# Side-chain substitutions in a nanobody against an Fe-S metabolism associated domain

A surface that mixes acidic and nonpolar side chains poses a chemical problem for a binder: covering a hydrocarbon patch releases water favorably, but covering a neighboring carboxylate costs it its solvation. The largely helical site considered here, on an Fe-S metabolism associated domain-containing protein, is such a surface. All structures and binding outcomes below are computed predictions, not measurements.

Target sequence: MISEALQDIIQELAEIEDRMERFEFIFDLADDVPELPLEAWSDDNRVKGCQSQAHLEVSLENNRVLLRGGADARLVQGLMGLLALGMHDQPLAVARAMTVDHIKEAGVLNSLTPSRSNGVRTMFDMITQRLEAMSDGE

Starting nanobody: EVQLVESGGGLVQAGGSLGLSCSASGLTFSTYTTGWYRQAPGKQREFVARIGIFGRTEYADTVKGRFTISRDNAKNTVYLQMNSLKPEDTAVYYCSSRNFRREEYWGQGTLVTVSS

Co-folded model of the target and the binder:
Amino acid sequence: MISEALQDIIQELAEIEDRMERFEFIFDLADDVPELPLEAWSDDNRVKGCQSQAHLEVSLENNRVLLRGGADARLVQGLMGLLALGMHDQPLAVARAMTVDHIKEAGVLNSLTPSRSNGVRTMFDMITQRLEAMSDGE
Amino acid sequence: EVQLVESGGGLVQAGGSLGLSCSASGLTFSTYTTGWYRQAPGKQREFVARIGIFGRTEYADTVKGRFTISRDNAKNTVYLQMNSLKPEDTAVYYCSSRNFRREEYWGQGTLVTVSS
Repeated sequence: MISEALQDIIQELAEIEDRMERFEFIFDLADDVPELPLEAWSDDNRVKGCQSQAHLEVSLENNRVLLRGGADARLVQGLMGLLALGMHDQPLAVARAMTVDHIKEAGVLNSLTPSRSNGVRTMFDMITQRLEAMSDGE
Repeated sequence: EVQLVESGGGLVQAGGSLGLSCSASGLTFSTYTTGWYRQAPGKQREFVARIGIFGRTEYADTVKGRFTISRDNAKNTVYLQMNSLKPEDTAVYYCSSRNFRREEYWGQGTLVTVSS
């Protein structure tokens, strides 16, 4: 079962018809995302295959997923916030329940260019791969 | 229907401590930015503390180091722990929560009186 926060937001966003109103929510999320500061950006935490310069760190603490992120575009930072609603400070099982299709159900992908939609999928894939590596290491 | 209910207000001596709670029905604090504001008689309502969706906290300069905001998502409750209270902290304290559509909800307030 995905996080209650993500479930609620998907329903709220799906009822919004206006594309700019959806983007305002995404921009507000960007301000709240736990920051990965510019001096911490490295090749290791760069999202590969994303046209924007985006960086993510994923860790697991007491079986809870922690995300920090930073990007050169505020829209991309806000999209990290959507992923964080489903994954940040969630039990590993809850974070793994999230799929990119949940963001599609909220109408967010319909509002994006193909390049931005691909960026979301690439960020999601990176997080998933990092979480799998942590589980396999133990 | 959204309802925010503050509790924990009362009379306390200067230097003392008091804990406030804000309980909600009709909304879930984990998807809202929630905060505390206060209004002393004859003054404008002022910001005290805020907790964001991902747990980031923010405080007015006048309360930094003395007040702590926290959230318990399981109890759907936001708290304000107030330490080292001063007479200047006397006010009606309001809980306020804002959703992603910028809709604001407010409680009815709880009175905190700090005597010298």

Residues are numbered sequentially along each chain, not by an antibody scheme. Substitutions are always in the binder, and each design is compared with the parent sequence, the best found up to that point. The starting nanobody has no reliably modelled position on the target.

## F100R

The predicted effect of F100R, in CDR3, is reduced binding. An aromatic ring gives way to a flexible cation, but neither version docks convincingly, so contacts cannot explain the loss.

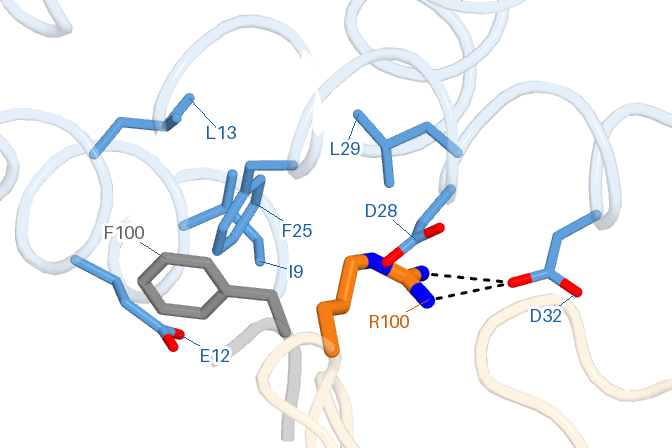
F100R near target I9, E12 and F25, with the old side chain gray, the new one orange and target residues blue. Dashes in these pictures mark polar contacts in a single prediction; the text counts only contacts that most of the models share.

## T33I + F100R

T33I + F100R leaves the modelled hold on the target looser. The pose remains uncertain, and the effect of removing the CDR1 hydroxyl cannot be separated from that of the arginine.

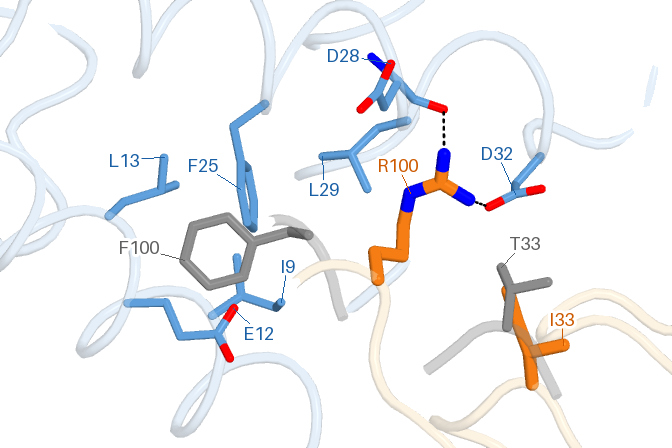
T33I + F100R with target E12, F25 and L29.

## I53R + F100R

Applied to the parent sequence, I53R + F100R is predicted to disfavor binding. Charges replace nonpolar groups in both CDR2 and CDR3, without any dependable interface emerging.

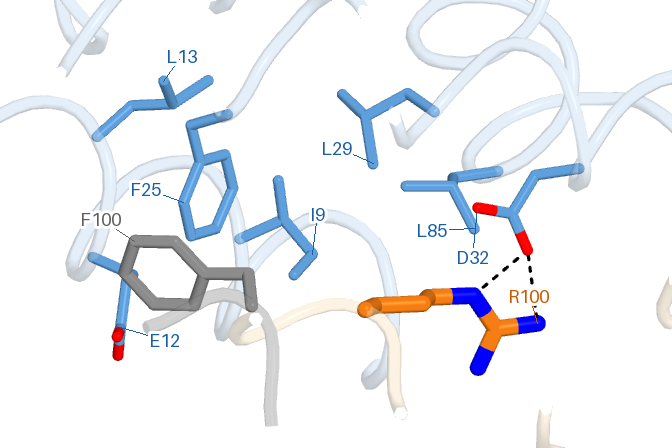
The F100R substitution with target I9, L13 and F25.

## I53D

For the I53D variant, the computed affinity declines. An added carboxylate might be repelled by this acidic surface, although no trustworthy contacts support that inference.

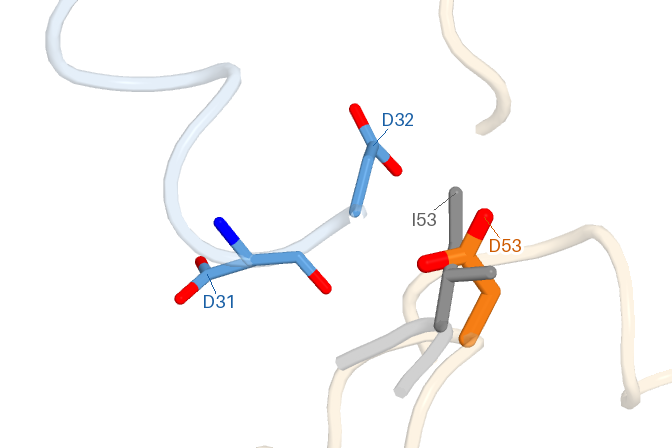
I53D with target D31 and D32, the old binder laid onto the new pose.

## R101F

Under R101F, predicted binding is worse. CDR3 loses a positive charge that could complement the target's acids, but the docking is too uncertain to identify a partner.

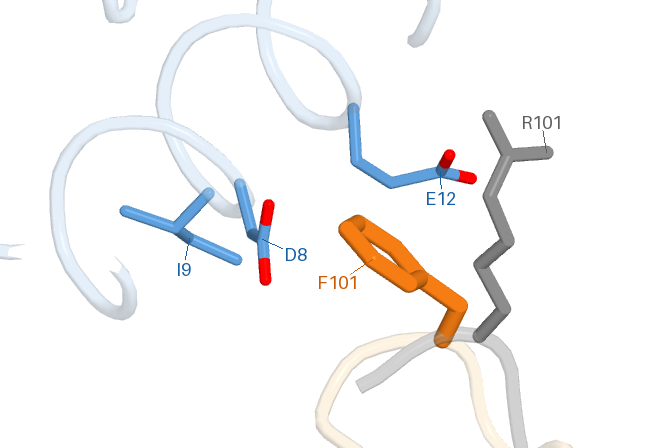
R101F with target D8, I9 and E12, the old binder laid onto the new pose.

## F100K

The prediction for F100K is reduced binding. The pose is again unresolved, but lysine's resemblance to arginine suggests that a long cation suits this position poorly.

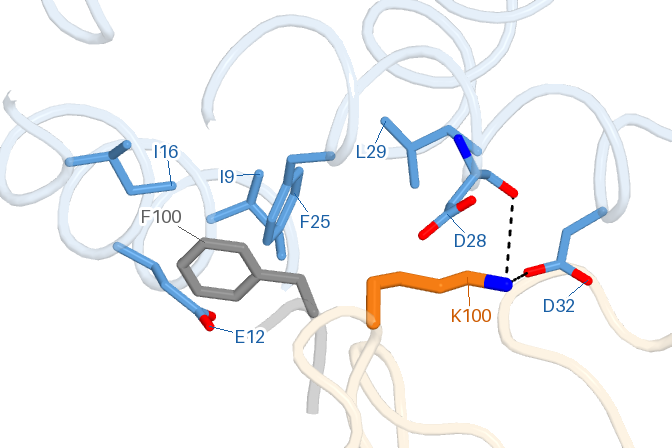
F100K with target E12, F25 and D28.

## G52S + F100R

G52S + F100R loosens the predicted hold. Serine adds a hydroxyl and restricts the CDR2 backbone, yet the binder still finds no definite placement.

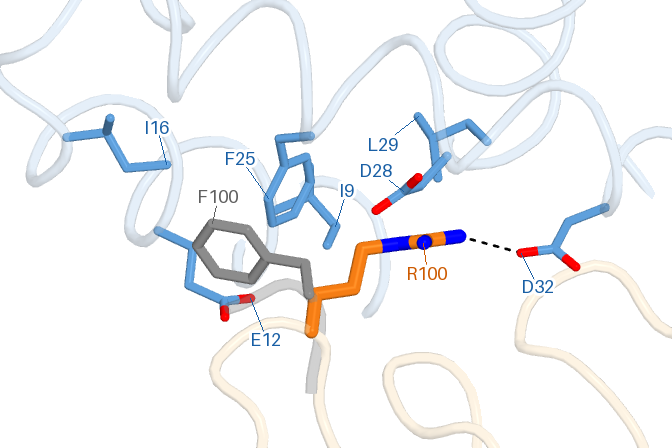
The F100R substitution with target E12, I16 and F25.

## I53S + F100R

In the model, I53S + F100R disfavors binding. Both substitutions remove hydrophobic surface, and without a settled complex their shares of the loss are unknown.

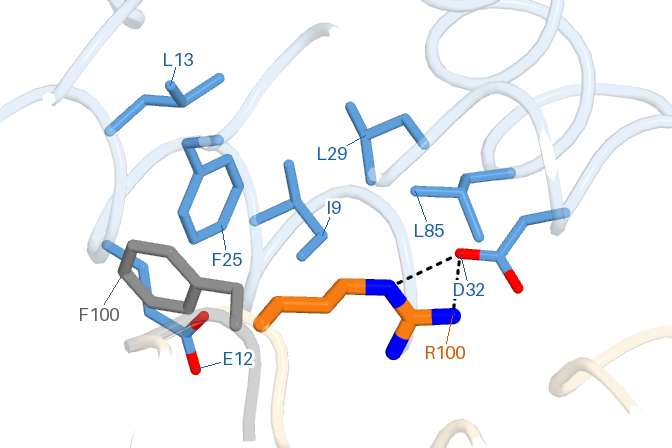
The F100R substitution with target L13, F25 and L29.

## F100I + R101K

For the F100I + R101K variant, predicted affinity holds about steady. Position 100 stays nonpolar and position 101 cationic, which may explain the tolerance. The pose is still doubtful, and the pair is not kept.

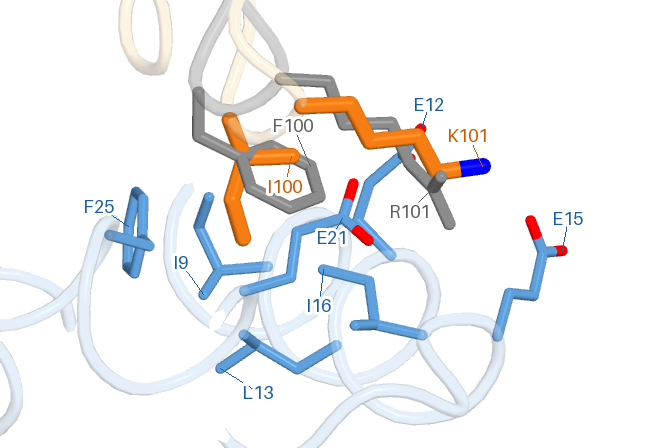
F100I + R101K with target E12, I16, E21 and F25.

## F29L + F100R

Under F29L + F100R, computed binding is worse. CDR1 trades a ring for a smaller aliphatic group, with no interpretable contacts, and the starting nanobody remains the parent sequence.

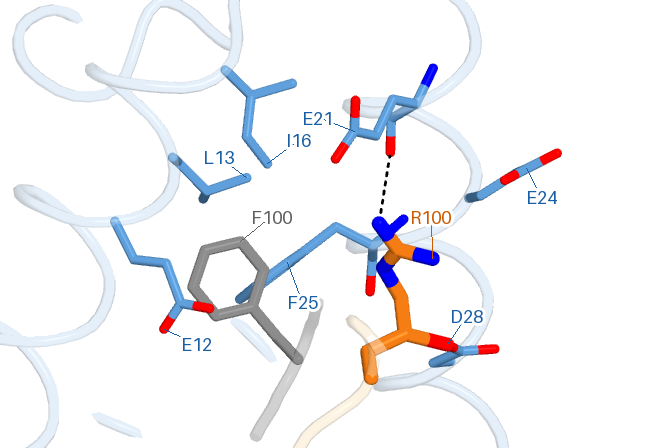
The F100R substitution with target E21, F25 and D28.

## F100V

F100V is predicted to enhance binding. Where the phenylalanine has no defined partners, valine rests against target E12 and F25 in a credible pose. A compact nonpolar group probably fits between these helices better than a ring or a long cation. Isoleucine gives no comparable gain, though it is larger and is tested only alongside R101K. F100V enters the parent sequence.

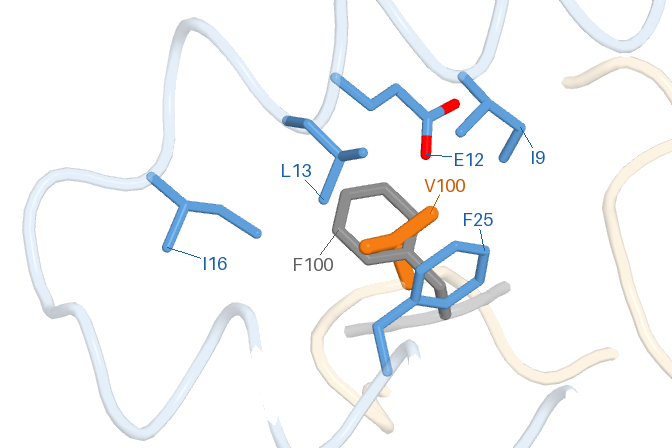
F100V with target I9, E12, L13 and F25.

## S30A + T31L + Y32R

S30A + T31L + Y32R leaves the modelled hold much tighter. In CDR1, binder S30 has no persistent contact, while A30 grazes target A5. Binder T31 lies against target A5 and I9, and the larger L31 also reaches L6 and L85. Binder Y32 only brushes target E12, whereas R32 forms a salt bridge with it.

Elsewhere, binder I53 now meets target L29, and binder V100 gains packing with target L13 and a backbone hydrogen bond to E12. Wider nonpolar burial beside a paired charge plausibly explains the gain, but no substitution can be credited alone. All three are carried forward.

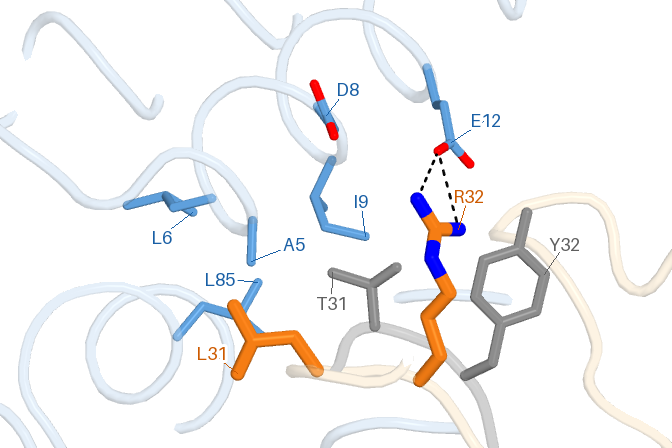
T31L and Y32R with target A5, L6, I9, E12 and L85.

## F54N + N99T

Applied to this parent sequence, F54N + N99T strongly disfavors predicted binding. Binder F54, in CDR2, nestles among target L29, D32, V33, P34, G81, A84, L85 and H88, while binder N99, in CDR3, merely skims target E12. The variant no longer docks reliably. Replacing the ring with a small amide on this mostly nonpolar patch is the likelier cause, although N99T may contribute.

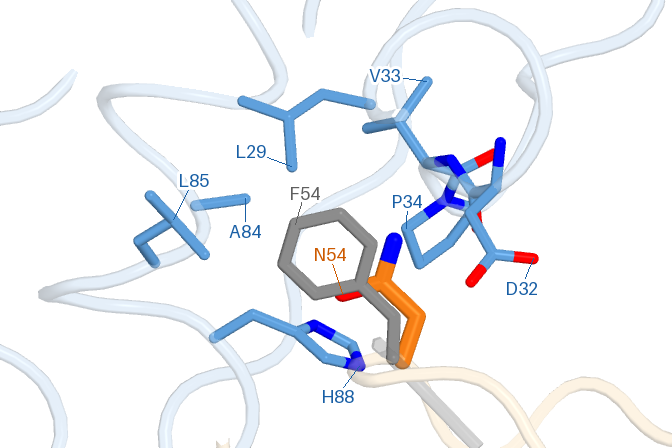
F54N with target L29, P34, A84 and L85, the variant laid onto the earlier design's pose.

## V100K

For the V100K variant, computed affinity declines sharply. Valine sits against target I9, E12, L13 and F25, with its backbone hydrogen-bonded to E12, and with lysine the pose becomes indeterminate. Despite the nearby acid, this spot appears too hydrophobic and confined for a long charged chain, consistent with F100R and F100K.

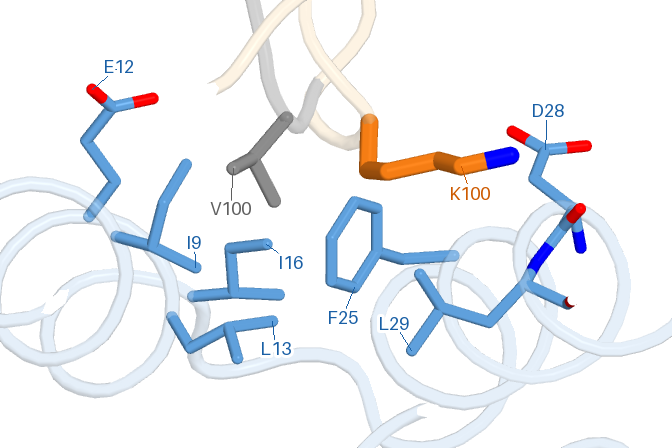
V100K with target I9, E12, L13 and F25, the variant laid onto the earlier design's pose.

## R102Y

Under R102Y, predicted binding is far worse. Binder R102, in CDR3, forms a salt bridge with target D28, which neutral tyrosine cannot reproduce. The variant has no secure placement, suggesting that this ion pair helps to anchor the loop.

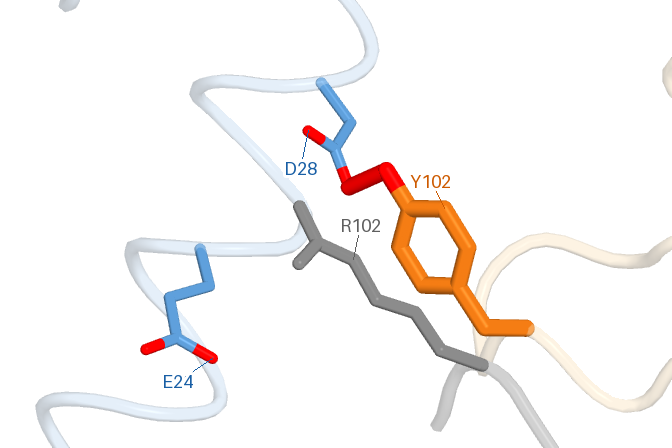
R102Y with target E24 and D28.

## T28H + G52R

The predicted effect of T28H + G52R is enhanced binding. In CDR1, binder T28 lightly touches target A5 and D8, whereas H28 packs against E4 and A5. In CDR2, G52 scarcely reaches target D32, whereas R52 lies along it and forms a salt bridge. The backbone of binder I53 loses its hydrogen bond to that aspartate, but the new contacts apparently outweigh this. Their separate contributions are unknown, and both substitutions are kept.

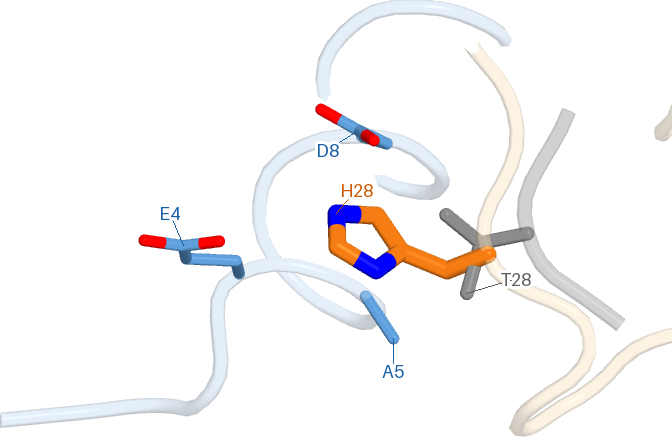
The T28H substitution with target E4, A5 and D8.

## I53H

I53H leaves the predicted hold much looser. Isoleucine packs against target L29, while the histidine variant cannot be placed with confidence. A flat, polar ring is probably a poor partner for leucine. A preference for hydrocarbon here also fits I53D and, less directly, the paired designs containing I53R or I53S.

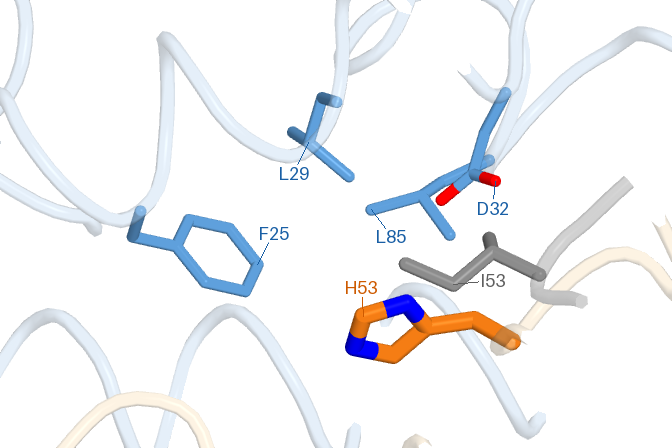
I53H with target F25, L29, D32 and L85.

## What the target asks of a binder

The best design carries T28H + S30A + T31L + Y32R + G52R + F100V. It has a confidently modelled interface and is predicted to bind far better than the start.

Final nanobody: EVQLVESGGGLVQAGGSLGLSCSASGLHFALRTTGWYRQAPGKQREFVARIRIFGRTEYADTVKGRFTISRDNAKNTVYLQMNSLKPEDTAVYYCSSRNVRREEYWGQGTLVTVSS

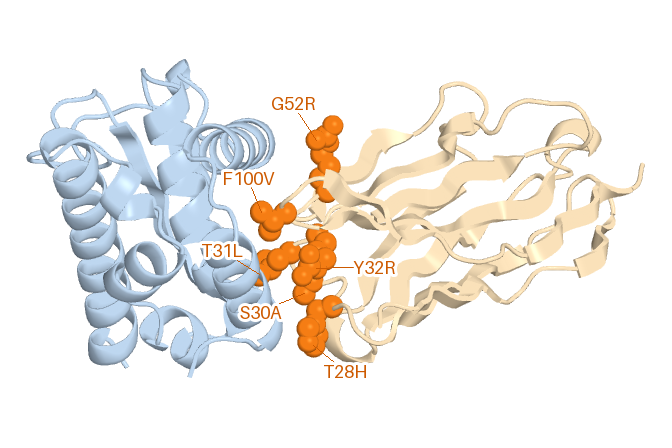
The final complex, with the target pale blue, the binder pale orange and side chains that differ from the start as orange spheres.

The predictions favor nonpolar side chains over the target's hydrophobic patches: a compact valine at binder position 100 against target I9, L13 and F25, and an aliphatic residue at 53 against target L29. The model also places binder L31 on target A5, L6 and L85, binder F54 on the patch around target P34, A84 and L85, and binder H28 on target E4 and A5, although these three positions are only tested in combination.

Around this core, the predictions favor arginines that reach the target's acids. Binder R32 pairs with target E12, R52 and R56 with D32, R101 with E21, and R102 with D28. Binder R56 also hydrogen-bonds to the backbone of target D31, and R101 leans on target I16. Of these salt bridges, the one made by R102 has the most direct support.

The changes to avoid, on these predictions, are a long cation at binder position 100, polar or charged groups at 53, aromatic replacements for the arginines at 101 and 102, and probably loss of the ring at 54. Positive charge appears to help where it meets a carboxylate without displacing hydrophobic packing.